# Swapping residues in a nanobody against the dhx8 S1 domain

The target is the S1 motif domain of the ATP-dependent RNA helicase dhx8 from Dictyostelium discoideum.

Target sequence: YKIYDGKVSSINDYGCFVTLEGIAGRRDGLVHISQILSGRTKLNHPSDVVKRNQQVKVKILSVASSKISLSMK

Starting nanobody, numbered sequentially along the chain: QVQLVETGGGLVQAGGSLRLSCAASGSTSRLFLTGWFRQAPGKEREFVATIMAINGIIYYADSVKGRFTISRDNGKNMVYLQMHSLKPEDTAIYYCAALELLGDDVTDSEQYWGQGTQVTVSS

Co-folded model of the target and the binder:
């Protein structure tokens, strides 16, 4: 898996959206809450670990109909 | 606008099974994902299971893997949570929740919640 740099653009109960950097065109994807790396064994909300505009590293899990699924793990 | 209605909650003995249903109505064409959260008394709400609308990717919380199965019926706008091997620790209000994308920008989204359905697992 290639690791991409990205920036957290928004946060919701299901996870966070991340804008990928260093690629052609704007590409956004969802990091599902189960894919957020944490020092805790259990997250209650993604905002416990990430915040808007935070720089993160992500892997691409899948791409479908211009929808991107990402992971921080 | 999306409305979510849960059904199928109830009282069941430990080791038993229960199937929850979530009916979605209204403007459902932009739903990105649907799934289940739960909240036990005195605890924070926690993620249970998610199914993605477009690609069908499924996520489970570690505590329910191998025991719960999420599925959907696109023709009926239904999402199901089949629960097996239920434990007293699974006792909670279960909420159906959906995420809708608002327009072309995937960062513009809206969350919808059902009213919840009680699941009680007796020892």
């Amino acid at each position: 898996y290639k690791i991409y740099d990205g920036k957290v653009s928004s946060i919701n109960d299901y996870g966070c959206f991340v804008t990928l950097e260093g690629i052609a065109g704007r590409r956004d994807g969802l990091v599902h809450i189960s894919q957020i790396l944490s020092g805790r064994t259990k997250l209650n909300h993604p905002s416990d670990v990430v915040k808007r505009n935070q720089q993160v590293k992500v892997k691409i899990l899948s791409v479908a109909s211009s929808k991107i699924s990402l992971s921080m793990k | 606008q999306v409305q979510l209605v849960e059904t199928g909650g109830g009282l069941v003995q430990a080791g038993g099974s229960l199937r929850l249903s979530c009916a979605a109505s209204g403007s459902t064409s932009r739903l990105f994902l649907t799934g289940w959260f739960r909240q036990a008394p005195g605890k924070e709400r926690e993620f249970v299971a998610t199914i993605m609308a477009i690609n069908g990717i499924i996520y489970y919380a570690d505590s329910v893997k191998g025991r719960f199965t999420i599925s959907r019926d696109n023709g009926k706008n239904m999402v199901y949570l089949q629960m097996h091997s239920l434990k007293p620790e699974d006792t909670a209000i279960y909420y159906c929740a959906a995420l809708e994308l608002l327009g072309d920008d995937v960062t513009d989204s809206e969350q919808y919640w059902g009213q919840g359905t009680q699941v009680t697992v007796s020892s």

All structures and binding effects described here are computed predictions, not measurements.

## 1. T34D/Y59S

The binder's Thr34, in CDR1, grazes target Tyr14, while its Tyr59, in CDR2, rests against target His32 and Gln35. Does T34D/Y59S give the target a stronger partner than the incumbent, here the starting design?

Result: No, a far weaker one is predicted. The mutant has no reliable pose. Losing an aromatic ring or adding a charge could be responsible.

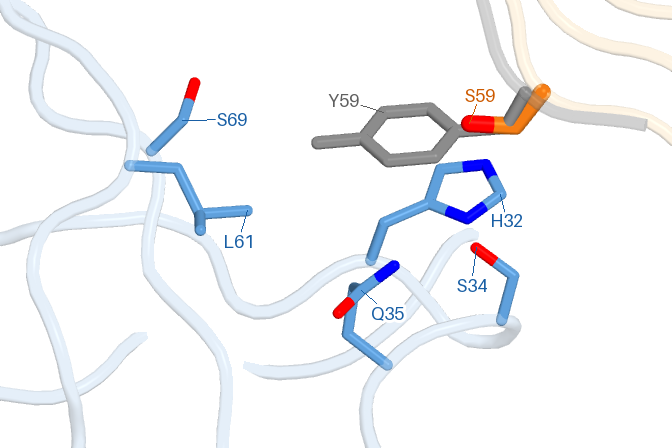
Y59S beside target His32, Ser34, Gln35, Leu61 and Ser69, with the old side chain gray, the new one orange and target residues blue. These views use one predicted model apiece and draw its polar contacts as dashes; the text goes by what most predictions agree on, which may be fewer bonds.

## 2. G35P/I57L

In CDR1, Gly35 hydrogen-bonds through its backbone to target Tyr14, and in CDR2, Ile57 brushes target Ser62 and Ser69. How does G35P/I57L affect recognition of the target?

Result: Predicted recognition suffers badly, and the binder cannot be placed with confidence. Proline restricts the backbone and lacks an amide hydrogen, so it may disrupt the bond to Tyr14, though the two swaps are not separated.

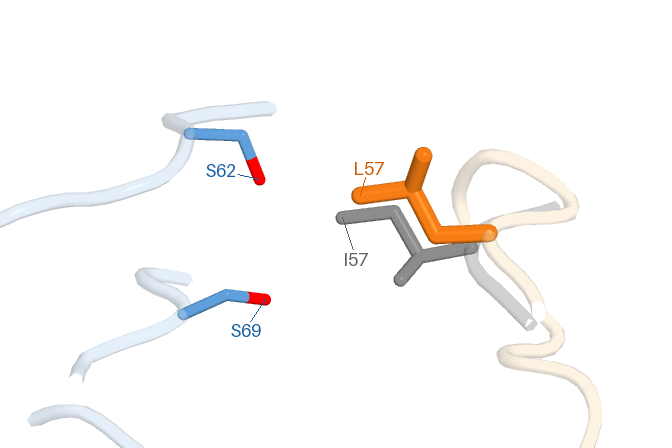
I57L laid onto the earlier design's pose, near target Ser62 and Ser69.

## 3. Y59N/L99F

The binder's Tyr59 lies against target His32 and Gln35, and its Leu99, in CDR3, against target Asn12 and Phe17. Does Y59N/L99F leave binding unchanged?

Result: No, predicted binding drops steeply. No convincing complex emerges. Asparagine may be too small to replace the ring, or phenylalanine too bulky for the leucine's place.

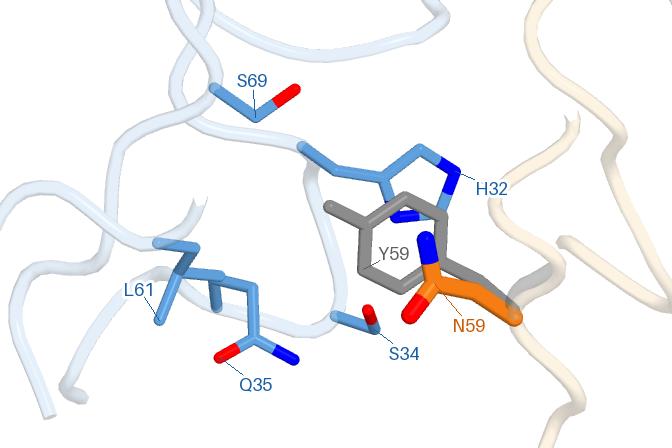
Y59N laid onto the earlier design's pose, near target His32, Ser34 and Gln35.

## 4. G35S/A97Q

The binder's Gly35 and Ala97 both make backbone hydrogen bonds to target Tyr14, and Ala97, in CDR3, also nestles against it. Will G35S/A97Q let the binder engage more strongly?

Result: No, it is expected to engage far less strongly. Its placement is uncertain. Both swaps add bulk, which plausibly takes up room that the tyrosine needs.

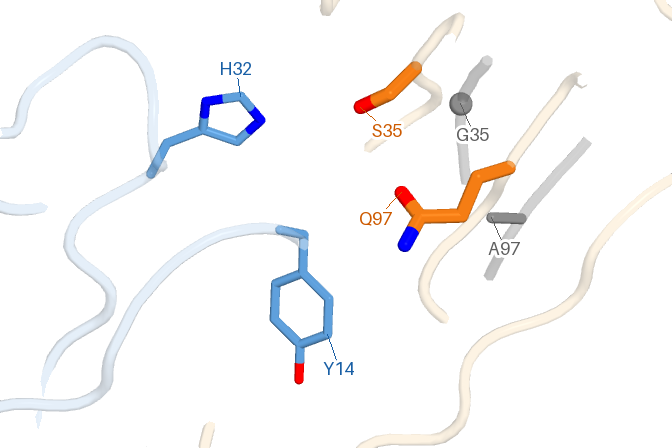
A97Q and G35S with target Tyr14 and His32.

## 5. I54S/S109N

Ile54 in CDR2 only skims target Ala64 and Ser65, and Ser109 in CDR3 just reaches target Asn12 and Phe17. Does I54S/S109N make a stronger partner than the incumbent?

Result: Yes, a stronger one is predicted, and it becomes the incumbent. The binder's Ser54 grazes target Ala64, while its Asn109 lightly meets target Ser10, Asn12 and Phe17. Such faint contacts explain little, though polar side chains may suit these edges of the interface.

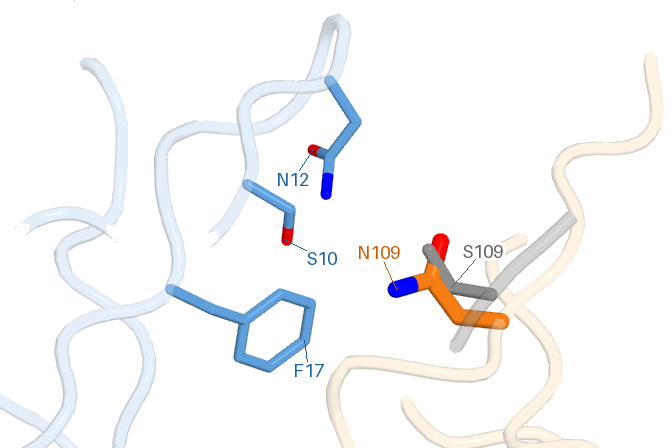
S109N with target Ser10, Asn12 and Phe17.

## 6. F32N/G35P

Phe32 in CDR1 sits against target Phe17, Leu30 and Lys67, and the binder's Gly35 bonds to target Tyr14. What does F32N/G35P do to recognition?

Result: Modelled recognition suffers severely, leaving no dependable pose. Asparagine is a poor chemical match for a largely hydrophobic patch, but proline at 35 also appears in mutant 2 and may be damaging enough alone.

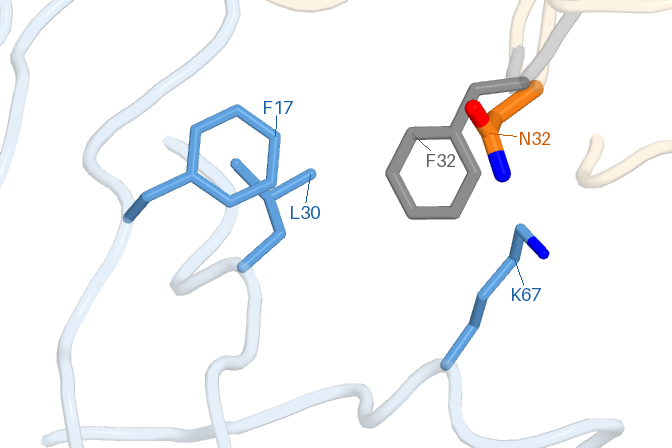
F32N laid onto the earlier design's pose, near target Phe17, Leu30 and Lys67.

## 7. L33A

Leu33 in CDR1 leans on target Tyr14. Is binding unchanged by L33A?

Result: No, predicted binding goes up, and this mutant is the new incumbent. Ala33 still touches Tyr14, and the binder's Leu99 now reaches it too. The gain belongs to this single swap, probably because the smaller side chain lets neighbouring residues settle around the target's ring.

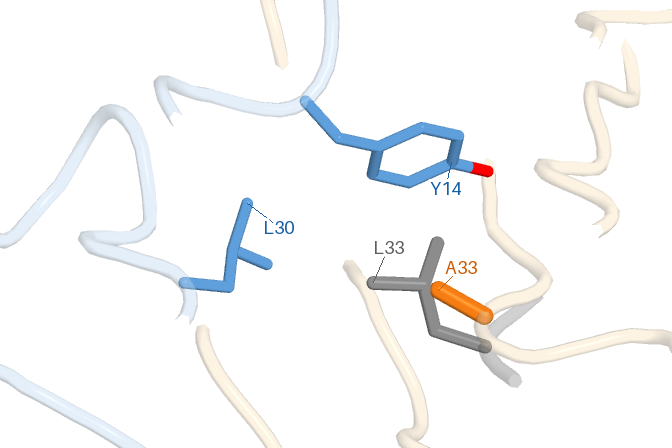
L33A with target Tyr14 and Leu30.

## 8. G35V/Y59L

The binder's Gly35 holds target Tyr14 by a backbone hydrogen bond, and its Tyr59 covers target His32 and Gln35. Will G35V/Y59L make the binder engage more strongly?

Result: No, much less strongly in the prediction, with no trustworthy pose. Branched valine may crowd Tyr14, and leucine cannot reproduce the broad face of a tyrosine.

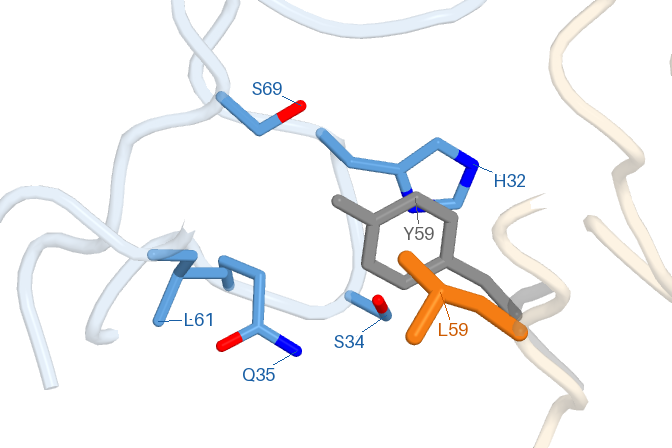
Y59L laid onto the earlier design's pose, near target His32, Ser34 and Gln35.

## 9. Y59R/V106K

The binder's Tyr59 contacts target His32 and Gln35, while Val106 in CDR3 lies against target Phe17, Asp28 and Lys67. Does Y59R/V106K offer the target a stronger partner?

Result: No, the computed partner is far weaker and has no clear placement. Two long, positive side chains replace uncharged packing surfaces. Lys106 might pair with the target's Asp28, but could also be repelled by its Lys67.

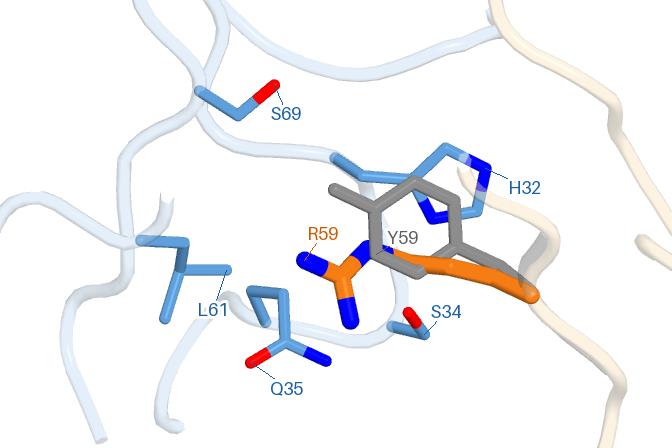
Y59R laid onto the earlier design's pose, near target His32, Ser34 and Gln35.

## 10. T34M/Q111D

The binder's Thr34 brushes target Tyr14. Gln111 in CDR3 touches target Asn12 and Asp13, hydrogen-bonding to the latter's backbone and side chain. How does T34M/Q111D affect recognition?

Result: Predicted recognition suffers. Met34 stays marginal, while Asp111 keeps the backbone bond but loses the side-chain bond and the Asn12 contact. It also sets a negative charge beside target Asp13. That repulsion may outweigh gains elsewhere, including a hydrogen bond from the binder's Trp113 to the same aspartate.

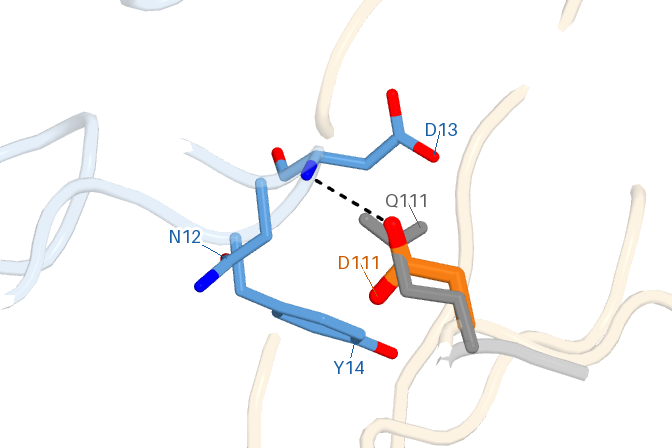
Q111D with target Asn12, Asp13 and Tyr14.

## 11. A33P/N55R

The binder's Ala33 touches target Tyr14, and Asn55 in CDR2 hydrogen-bonds to target Ser62 and Ser69. Does A33P/N55R leave binding as it is?

Result: No, computed binding falls sharply, and the pose is unresolved. Arginine may overshoot the serines that asparagine reaches, or proline may distort CDR1.

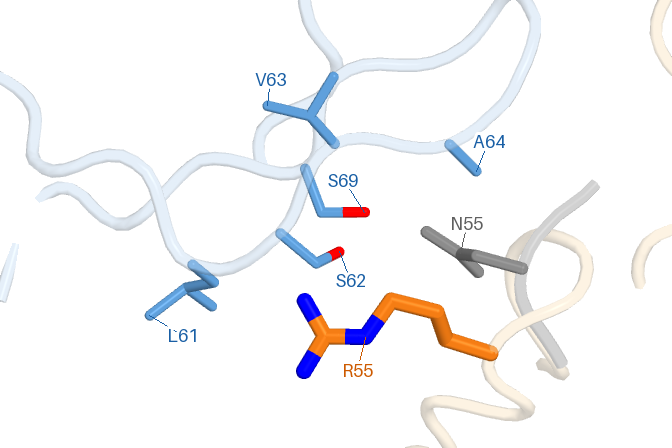
N55R with target Leu61, Ser62, Val63, Ala64 and Ser69.

## 12. V106M

The binder's Val106 meets target Phe17, Asp28 and Lys67. Will V106M let it engage more strongly?

Result: No, about as strongly by prediction, so valine stays. Met106 keeps those contacts and adds target Gly29, and the binder's Asn109 settles against target Phe17. However, the binder's Asp105 comes close to target Asp28, and their like charges may offset the extra packing.

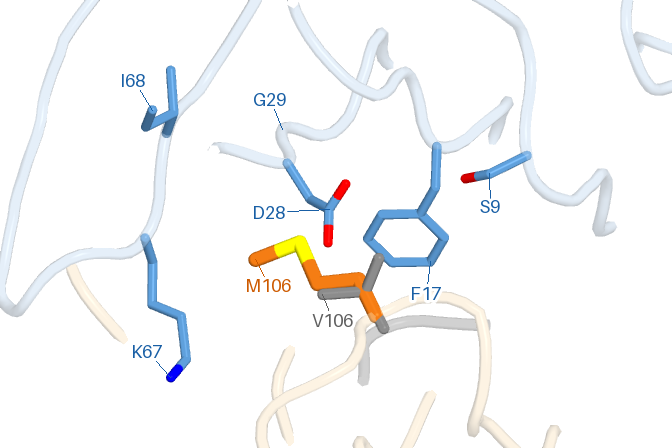
V106M with target Phe17, Asp28, Gly29 and Lys67.

## 13. T107S

Thr107 in CDR3 rests on target Ser9 and Ser10. Does T107S give the target a stronger partner?

Result: No, an equivalent one is predicted, and the incumbent stands. Ser107 only brushes the two serines, which suggests that the packing supplied by threonine's methyl group is worth little.

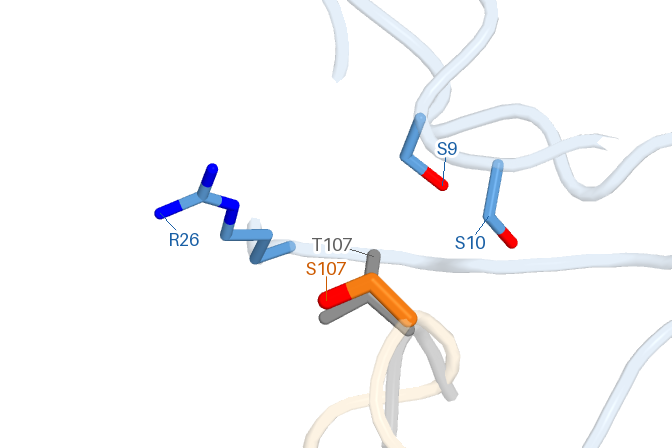
T107S with target Ser9, Ser10 and Arg26.

## 14. F32W/Q111T

The binder's Phe32 lies on target Phe17, Leu30 and Lys67, and its Gln111 touches target Asn12 and hydrogen-bonds to target Asp13. What is the effect of F32W/Q111T on recognition?

Result: Predicted recognition improves, and both swaps enter the incumbent. Trp32 covers the same patch with a larger ring. Thr111 gives up Asn12 and the bond to Asp13's backbone, but keeps the bond to its side chain and reaches target Tyr14. The binder's Phe47, Ser54 and Asn109 gain contacts with target Ser34, Lys67 and Phe17, respectively. A closer overall fit seems likely, though neither swap can be credited alone.

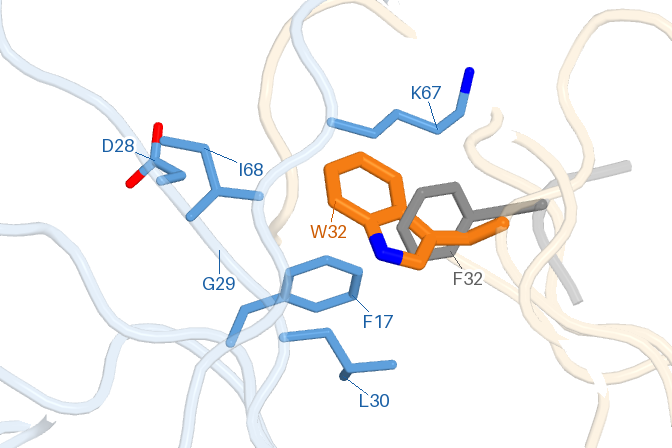
F32W with target Phe17, Leu30 and Lys67.

## 15. T34F/Y59L

The binder's Thr34 hardly reaches target Tyr14, whereas its Tyr59 presses on target His32 and Gln35. Does T34F/Y59L leave binding unchanged?

Result: No, modelled binding goes down. Phe34 remains peripheral, and Leu59 keeps His32 but loses Gln35. Target Asp13 also loses its contact with the binder's Phe37 and its hydrogen bond to the binder's Thr111. Every mutant lacking Tyr59 has lost ground, suggesting that the ring matters, although each carries a second swap.

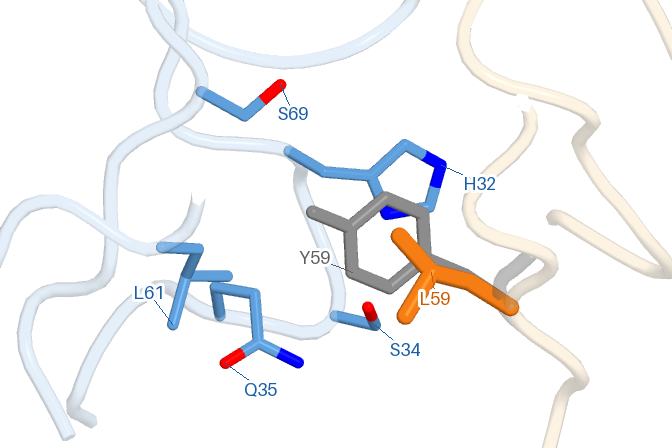
Y59L with target His32, Ser34 and Gln35.

## 16. T107S

In the incumbent, which now carries Trp32 and Thr111, Thr107 still sits against target Ser9 and Ser10. Will T107S let this binder engage more strongly?

Result: No, it is expected to engage about as strongly, and threonine is kept. Ser107 lies against Ser9 alone, again implying that either small hydroxyl side chain will serve.

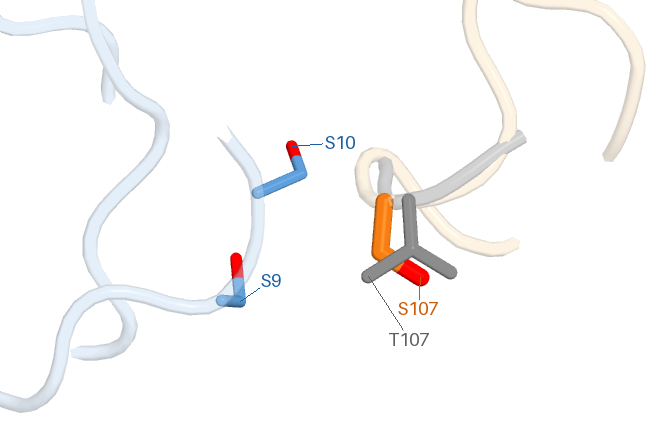
T107S with target Ser9 and Ser10.

## 17. T50W

Thr50 in CDR2 touches target Tyr14 and His32 and hydrogen-bonds to the histidine. Does T50W make a stronger partner than the incumbent?

Result: No, a far weaker one is predicted. Trp50 touches both residues but loses the hydrogen bond. Target Tyr14 also loses its contact with the binder's Ala33 and its bond to the binder's Gly35. The bulky ring probably pushes the tyrosine away from CDR1, and new contacts elsewhere do not compensate.

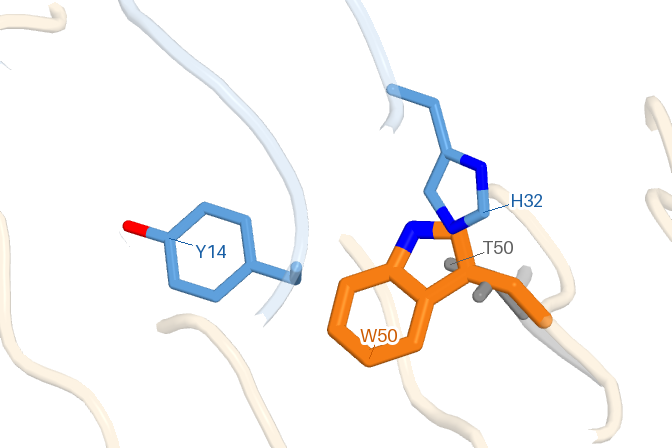
T50W with target Tyr14 and His32.

## 18. A33L/N109D

The binder's Ala33 contacts target Tyr14, while its Asn109 hydrogen-bonds to target Ser10 and rests on target Phe17. How does recognition respond to A33L/N109D?

Result: It suffers greatly in the prediction. Leu33 still meets Tyr14, and Asp109 keeps its contacts and even adds a bond to target Asn12. Elsewhere, new backbone bonds appear, but the binder's Thr111 loses its bond to target Asp13, and its Phe47 and Ser54 lose some packing. Reversing the helpful L33A probably contributes, and the added negative charge may too.

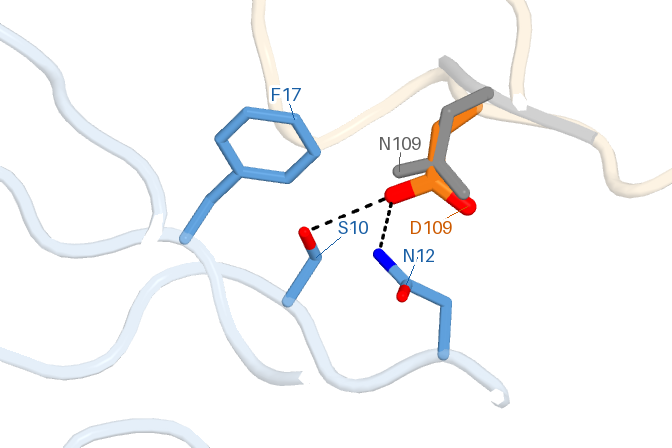
N109D with target Ser10, Asn12 and Phe17.

## 19. S54A/L101R

The binder's Ser54 sits against target Ala64 and Lys67, and Leu101 in CDR3 against target Phe17. Does S54A/L101R leave binding unchanged?

Result: Yes, predicted binding is essentially unchanged, and the incumbent stays. Ala54 keeps the same neighbours. Arg101 trades Phe17 for a salt bridge with target Asp28, and the binder's Val106 also leaves Phe17. The new charge pair may roughly repay the lost hydrophobic contact.

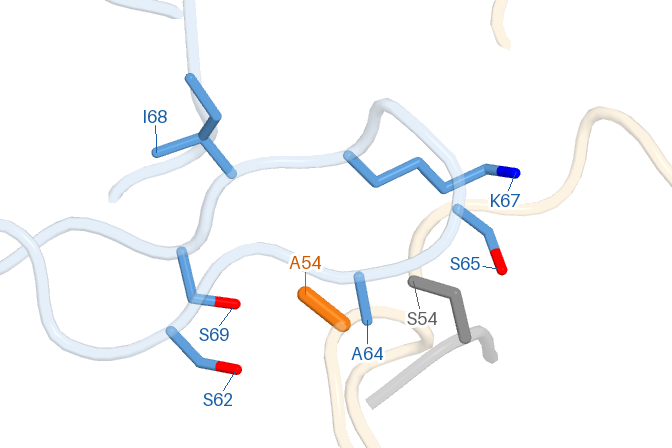
S54A with target Ala64, Ser65 and Lys67.

## What this target wants from a binder

The best design is mutant 14, which carries F32W/L33A/I54S/S109N/Q111T and is predicted to bind far better than the start.

Final sequence: QVQLVETGGGLVQAGGSLRLSCAASGSTSRLWATGWFRQAPGKEREFVATIMASNGIIYYADSVKGRFTISRDNGKNMVYLQMHSLKPEDTAIYYCAALELLGDDVTDNETYWGQGTQVTVSS

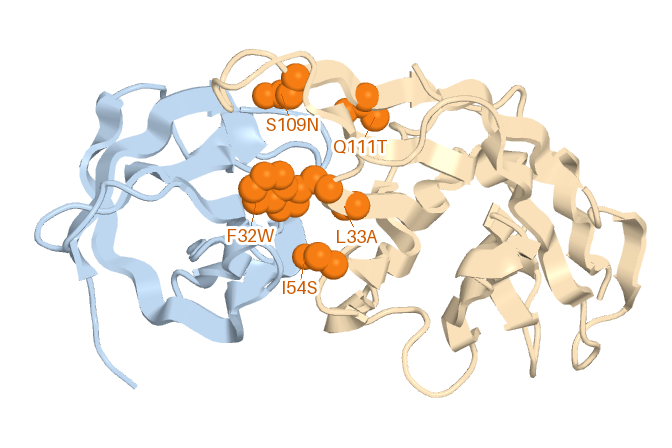
The whole final complex, with the target pale blue, the binder pale orange and side chains that differ from the start as orange spheres.

The predictions favor small binder residues around target Tyr14: Ala33, Gly35, Thr50 and Ala97. Single swaps support this at 33 and 50, while the evidence at 35 and 97 comes from pairs. The target's Phe17 patch suits hydrophobic cover, supplied by the binder's Trp32, Leu99, Leu101 and Val106, and target His32 and Gln35 appear to prefer tyrosine at binder position 59.

Neutral polar side chains are favored at binder positions 55, 109 and 111, where they hydrogen-bond to target Ser62, Ser10 and Asp13, respectively. The framework also contributes through positions left untested: Arg45 forms a salt bridge with target Asp13, which the binder's Phe37 and Trp113 flank.

Methionine at 106, serine at 107 and the S54A/L101R pair are tolerated without predicted gain, so an extra contact need not mean a better binder. The predictions argue against bulk or proline around target Tyr14, negative charge near target Asp13, and removing the binder's aromatic rings at 32 and 59.